# A helical minibinder against translation initiation factor 5A

A lysine stands out from a loop at one end of this site, at the position that factor 5A proteins typically convert to hypusine. The target is translation initiation factor 5A from Candidatus Altarchaeales, possibly a single domain of it. All structures and binding outcomes here come from computation, and none is measured.

Target sequence: MGSEIDYEEARNLKINRYVLIDDEACKVIAIDHSKPGKHGEAKYRVEGIGIFDDRRRSFIVPASHKVEVPIVDKNTAQVLNATKDTLQLMDMKTFEVFEIPKPTDIDVQSNTEVSYISAVGKRKIVPKQ

Starting binder, 89 residues: SLEEELEELKEEKRDNIIFLRIIREEIRDLVEEFARLARSGKGVSEEEVEYYVKEYARLRRDYERNLEELIEVMEEMREVREEIERARQ

The predicted pose of the binder on its target:
């Protein structure tokens, strides 16, 4: 479900959309491109920040080069249990139960619903809205 | 015209130089970041090392590709300049 990949030409990527770099889902934060020339089509430089690891990655490819675009789903989960280090969650559409580490940057209360994103087999709690 | 072709090549040269500067700066930043982590006293995890190695390799590959393109553009510029000089005689 959260492991699906689409393909797109580099010239069609936009800031705040997603791209796979080294098999990691990244949010695009910068795009630079050259003009077409005698040596081929325009080149696109794409810079992204990993959704799950916050690491910067970039690449340069021709405008028509097919890049992998991860399917990023945003869903709601019920918090079932919260230990010192982990959260047990249940997706509110599928009722799948899973565990993730407690986030350090978002306060999560027991017996509440949270928003989370999933992509490439990974999950992360995000702020609502 | 030959003059128009030369101007197009000059633009291509400028674009390649801009990308080379960007990539060089990114490599510098990546290496400095890794050095800072290594000096921190906590060490660097295997997963962190893998990130830096892969990103460095990609940046180096992009740099080399763009450098090769710049060299080709400059060679073509020399050829076009020679043709312009011959056409004036």

The binder's first helix runs past the target loop bearing that lysine, K38, and across the neighbouring strands. Its second helix follows the strand from target R55 to I60 and also reaches the loop. Each step is compared with the working design, the best one so far, which begins as the starting binder.

## 1. E69->L

What does E69->L do to binding? It is predicted to impair it severely. Binder E69, on the second helix, forms a salt bridge with target K43. With leucine there, the binder has no reliable docked position. A hydrocarbon side chain cannot balance the lysine's charge, which probably explains the loss. The working design keeps E69.

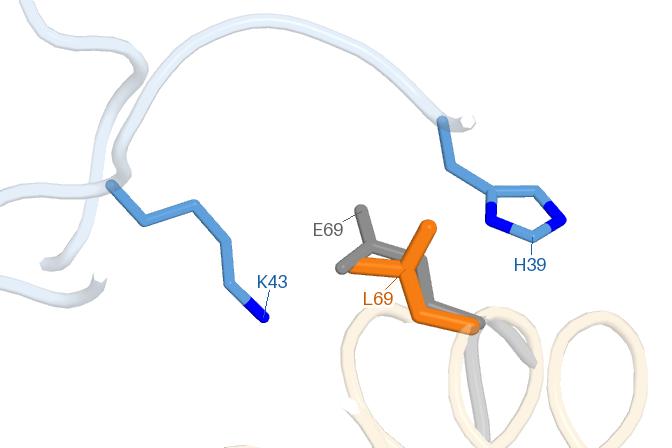
E69->L is overlaid on the earlier pose near target H39 and K43, with the old side chain gray, the new one orange and target residues blue. Each close-up shows one of several predicted models, with close polar atoms joined by dashes; some don't hold up in repeat predictions, and the text doesn't count them.

## 2. F19->A

Does F19->A leave binding unchanged? No, predicted binding falls steeply. From the first helix, binder F19 rests against target D32, H33, S34, K43 and I60, spanning neighbouring strands and the start of the loop. The alanine variant cannot be placed with confidence, presumably because a methyl group leaves most of that surface uncovered. F19 stays.

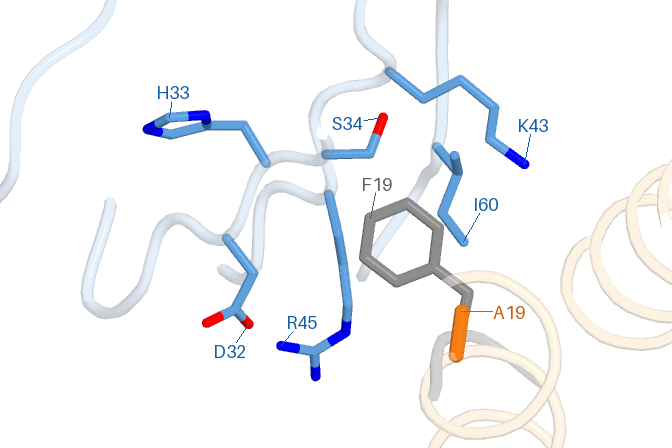
F19->A is overlaid on the earlier pose among target D32, H33, S34, K43, R45 and I60.

## 3. I22->Q

Does I22->Q favour or disfavour binding? The prediction strongly disfavours it. Binder I22, one turn beyond F19, lies against target R45, whereas glutamine only grazes R45 and D32. Arginine has a hydrocarbon stem as well as a charged tip, and a compact nonpolar neighbour may suit it better than a flexible amide. The replacement is dropped.

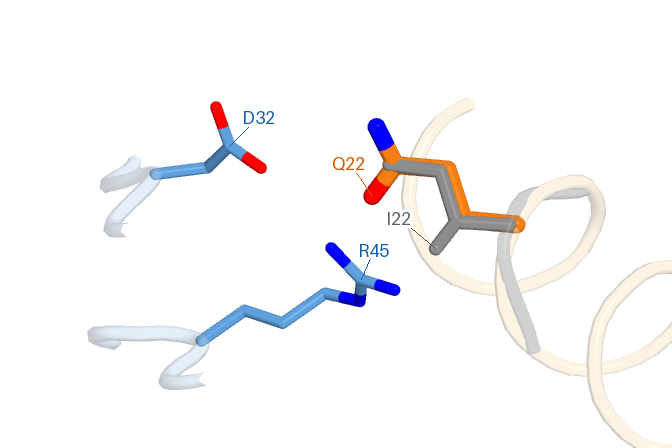
I22->Q is shown beside target D32 and R45.

## 4. F19->W

How is binding affected by F19->W? Very negatively, in the prediction. Tryptophan keeps an aromatic ring where binder F19 sits between target H33, K43 and I60, yet no dependable complex emerges. Since alanine also fares badly, the likely requirement is a particular size and shape, which the double ring may exceed. Phenylalanine remains.

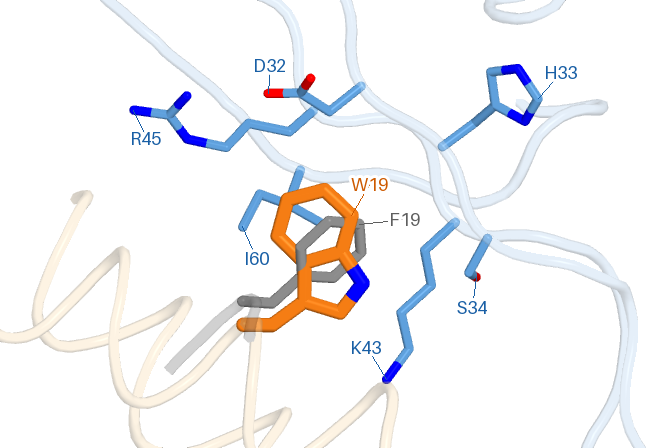
F19->W is shown with target D32, H33, S34, K43, R45 and I60.

## 5. K54->Y

Does K54->Y improve the fit to the target? No, predicted binding is much worse. Binder K54, on the second helix, leans on target D22, while tyrosine finds no lasting partner. Elsewhere, binder F19 loses touch with target S34, and binder D62 loses its hydrogen bond to the target I60 backbone. A positive side chain may matter beside acidic D22, even without a salt bridge. K54 is retained.

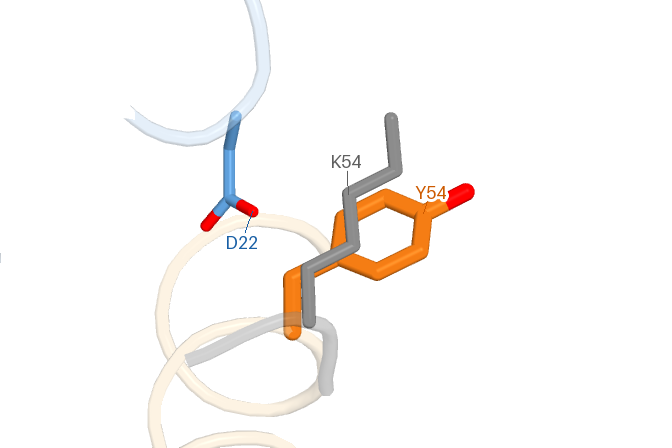
K54->Y is shown near target D22.

## 6. I22->M

What happens to binding with I22->M? It is predicted to weaken greatly. Methionine keeps isoleucine's contact with target R45 and also reaches target D32, while binder L9 comes away from target K38. These contacts do not explain so large a drop. Glutamine and methionine are both longer and more flexible than isoleucine, so its compact, branched shape may be what counts. I22 stays.

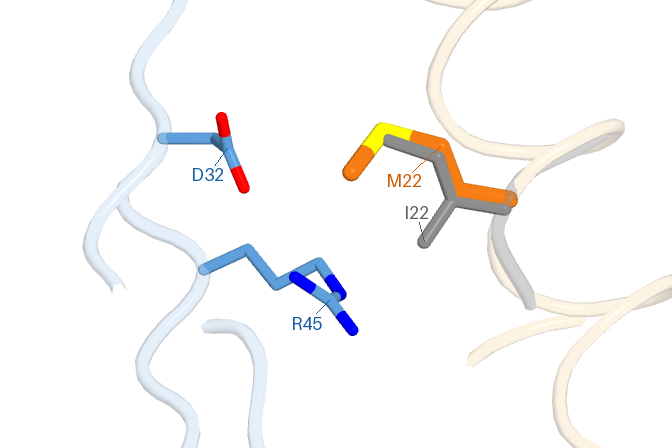
I22->M is shown beside target D32 and R45.

## 7. D15->V

Is binding the same after D15->V? No, it drops sharply in the prediction. Binder D15, on the first helix, touches target S34 and hydrogen-bonds to the backbone of target K35. Valine keeps only the S34 contact. Binder E12 gains a contact with target K38, but binder E11 loses its salt bridge to K35, and F19 slips off target H33 and S34. The aspartate's hydrogen bond plausibly holds the loop in place for these neighbours. D15 is kept.

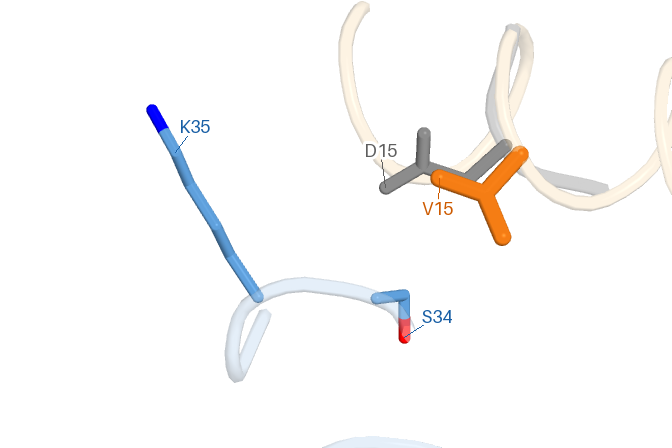
D15->V is shown next to target S34 and K35.

## 8. Y51->K

Does Y51->K help or hinder binding? It is predicted to hinder it badly. Binder Y51, on the second helix, lies along target R55, R56 and R57 and hydrogen-bonds to the R56 backbone. The lysine variant has no trustworthy placement. It gives up a flat ring suited to arginines and brings positive charge to a positive patch, and either could be responsible. The working design keeps Y51.

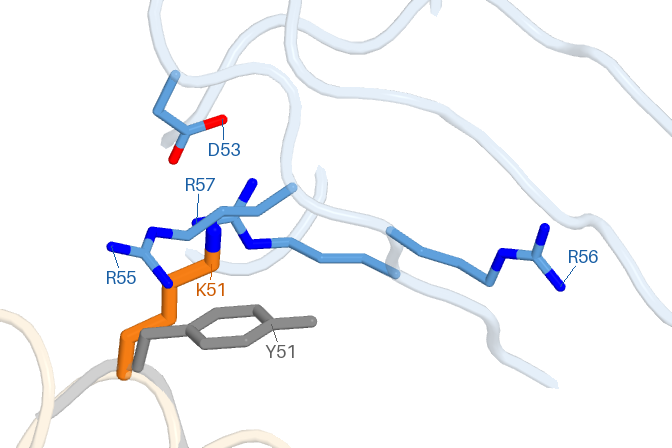
Y51->K is overlaid on the earlier pose near target D53, R55, R56 and R57.

## 9. Y52->D

How does binding respond to Y52->D? The predicted response is strongly negative. Binder Y52 only brushes target R55, yet with aspartate the complex becomes uncertain. So faint a contact cannot account for this. The tyrosine may support the binder's own helical bundle, a job for which aspartate is poorly suited. The replacement is set aside.

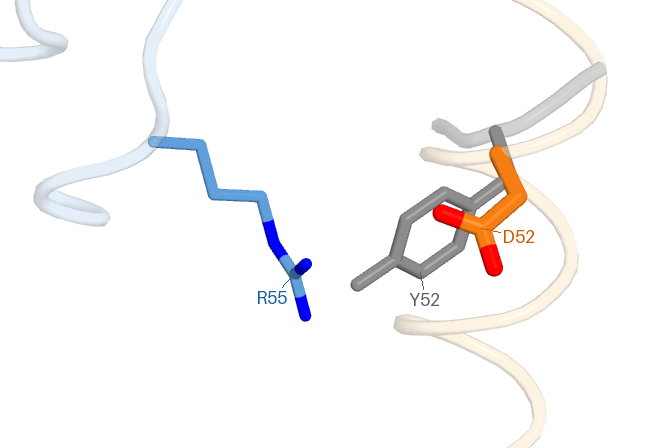
Y52->D is shown near target R55.

## 10. K54->E

Does K54->E make the interface more complementary? No, predicted binding worsens greatly. Binder K54 touches target D22, and the glutamate variant settles into no convincing arrangement. Binder E55 is already close to D22, so another acid probably adds repulsion. Both this replacement and the tyrosine remove a positive charge that may temper the cluster. Lysine stays.

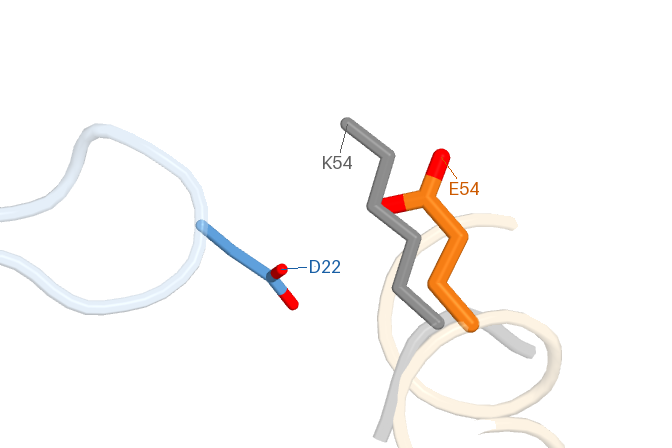
K54->E is overlaid on the earlier pose beside target D22.

## 11. E5->R

What is the effect of E5->R on binding? The prediction shows a severe impairment. Binder E5, near the start of the first helix, lies against target K38 and forms a salt bridge with it. With arginine, the docking is unreliable. Turning an attractive pair into two positive charges is the likely cause. E5 remains.

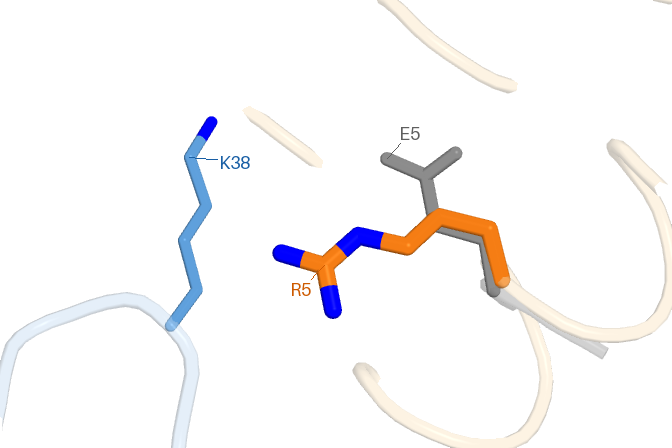
E5->R is shown with target K38.

## 12. R58->Y

Does binding hold steady with R58->Y? No, it is predicted to fall a long way. Binder R58, on the second helix, forms a salt bridge with target D22, hydrogen-bonds to the target S58 backbone and rests on target F59. The tyrosine variant yields no credible complex. Those interactions appear to outweigh the arginine's closeness to the like charge of target R57. Binder R58 is kept.

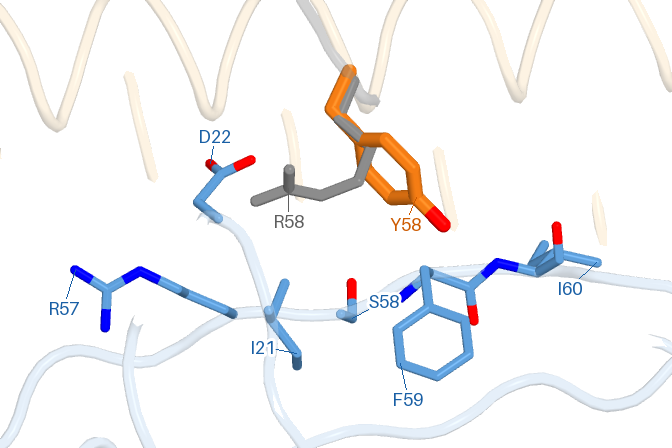
R58->Y is overlaid on the earlier pose among target I21, D22, R57, S58, F59 and I60.

## 13. E72->T

Is E72->T favourable or unfavourable for binding? Neither, as predicted binding is about the same. Binder E72, on the second helix, touches target H39, which the shorter threonine hardly reaches. Binder L9 also leaves target K38. Both contacts seem dispensable, perhaps because they lie at the edge of the interface. With no gain, the working design keeps E72.

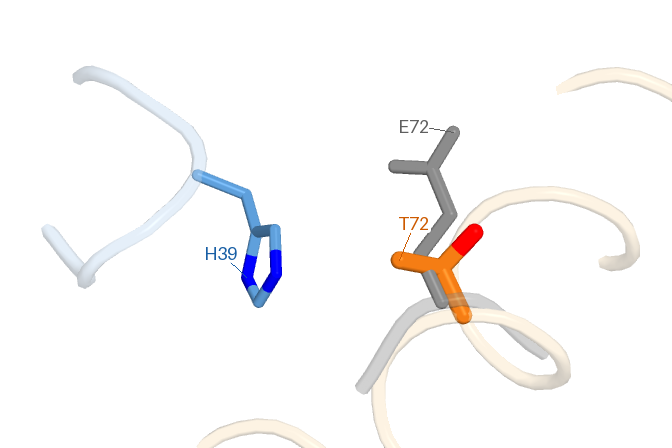
E72->T is shown beside target H39.

## 14. E48->D

How is binding affected by E48->D? Positively, according to the prediction. Binder E48, early in the second helix, forms a salt bridge with target R55, and aspartate preserves it. At the far end, binder L9 and V73 lose their contacts with target K38 and H39, respectively. The shorter acid may hold the bridge with less flexibility, though the contacts do not show why it does better. D48 enters the working design.

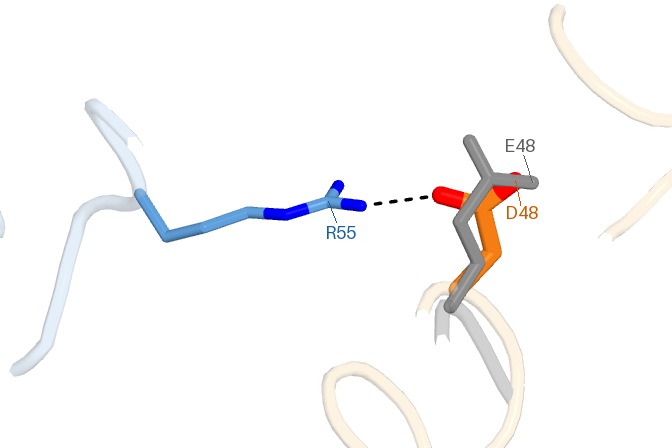
E48->D is shown with target R55.

## 15. I18->K

Does I18->K improve complementarity with the target? Yes, predicted binding improves. Binder I18, on the first helix, has no persistent contact with the target, whereas lysine hydrogen-bonds to the backbone of target H33. Its long side chain can carry an amino group to a backbone oxygen, probably adding an anchor right beside binder F19. The working design now carries K18 and D48.

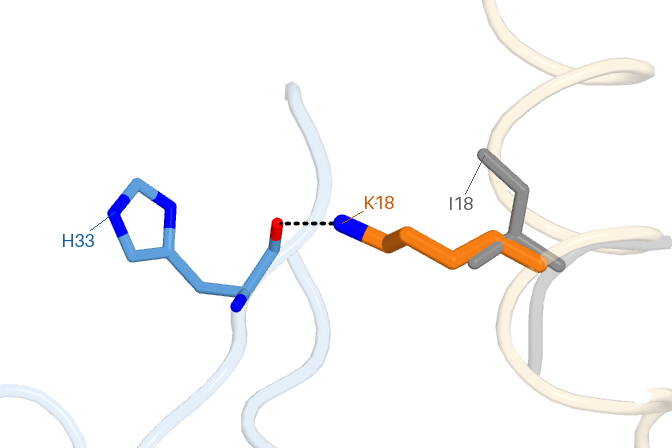
I18->K is shown next to target H33.

## 16. E12->H

What does E12->H mean for binding? It is predicted to impair it. In the working design, binder E12 on the first helix rests against target G37. Histidine makes no steady contact, and binder E5 no longer lies snugly against target K38. An acid may suit this lysine-rich loop better than a mostly neutral ring. E12 stays.

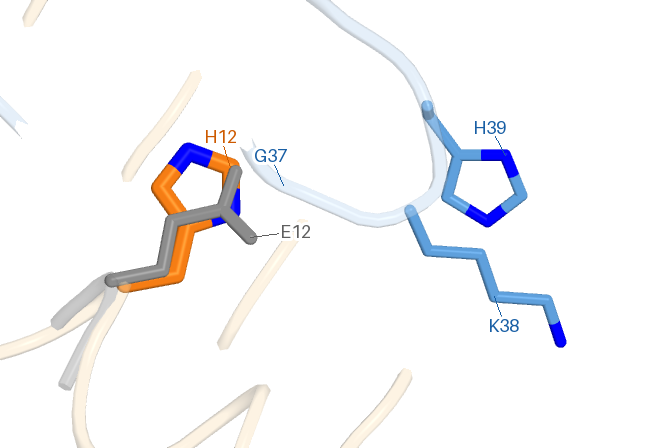
E12->H is shown near target G37, K38 and H39.

## 17. E26->D

Does E26->D leave binding unchanged? Yes, predicted binding is roughly unchanged. Binder E26, on the first helix, forms a salt bridge with target R45 and a hydrogen bond with target S58, but sits near acidic target E47. Aspartate keeps the bridge while losing both the hydrogen bond and the like-charge approach, changes that may cancel. Binder E5 also loses its close packing with target K38. The working design retains E26.

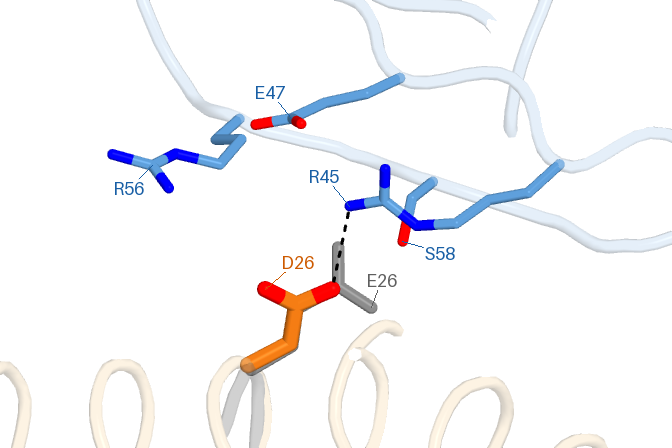
E26->D is shown among target R45, E47, R56 and S58.

## 18. D62->N

Does D62->N work for or against binding? Heavily against it, in the prediction. Binder D62, on the second helix, touches target I60 and hydrogen-bonds to its backbone. Asparagine keeps the contact but loses the bond. Binder K54 also leaves target D22, and binder R58 moves away from target R57, suggesting a shift of the helix. A carboxylate is a stronger hydrogen-bond acceptor than an amide, which may explain the difference. D62 is kept.

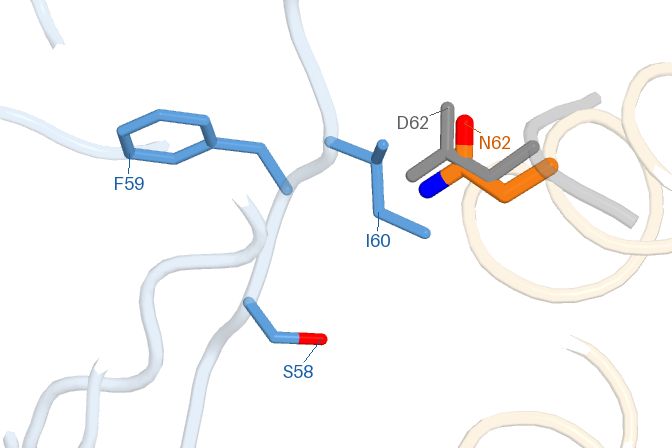
D62->N is shown beside target S58, F59 and I60.

## What this target wants from a binder

The best design combines E48->D and I18->K. Its modelled interface is confident, and it is predicted to bind far better than the starting binder.

Final sequence: SLEEELEELKEEKRDNIKFLRIIREEIRDLVEEFARLARSGKGVSEEDVEYYVKEYARLRRDYERNLEELIEVMEEMREVREEIERARQ

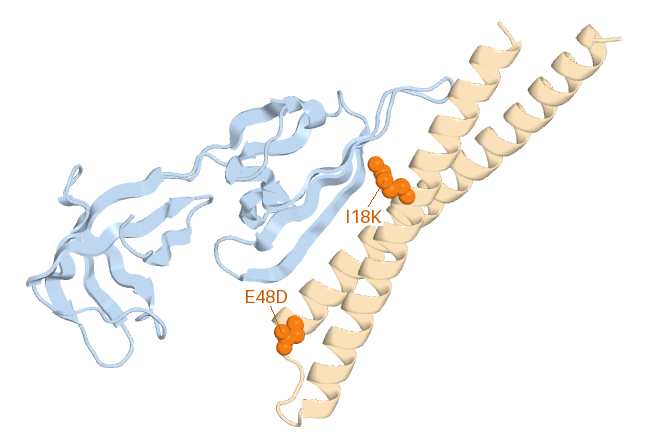
The whole final complex is shown with the target pale blue, the binder pale orange and the side chains that differ from the start as orange spheres.

The predictions favour acids facing the target's positive side chains: binder E5 at K38, E69 at K43, D48 at R55, and either acid at position 26 opposite R45. Around target D22, they favour the positive charges of binder K54 and R58.

They also favour side chains that hydrogen-bond to the target's backbone: binder D15 to K35, K18 to H33, Y51 to R56, R58 to S58 and D62 to I60. For packing, the preferred binder residues are phenylalanine at 19, isoleucine at 22 and tyrosine at 51. Binder E12 and Y52 are worth keeping despite their modest contacts, while position 72 tolerates threonine.

The changes to avoid, on these predictions, are reversing or removing the paired charges, shrinking or enlarging binder F19, putting a longer flexible chain at 22, and giving up a backbone hydrogen bond, even through a replacement as mild as aspartate to asparagine.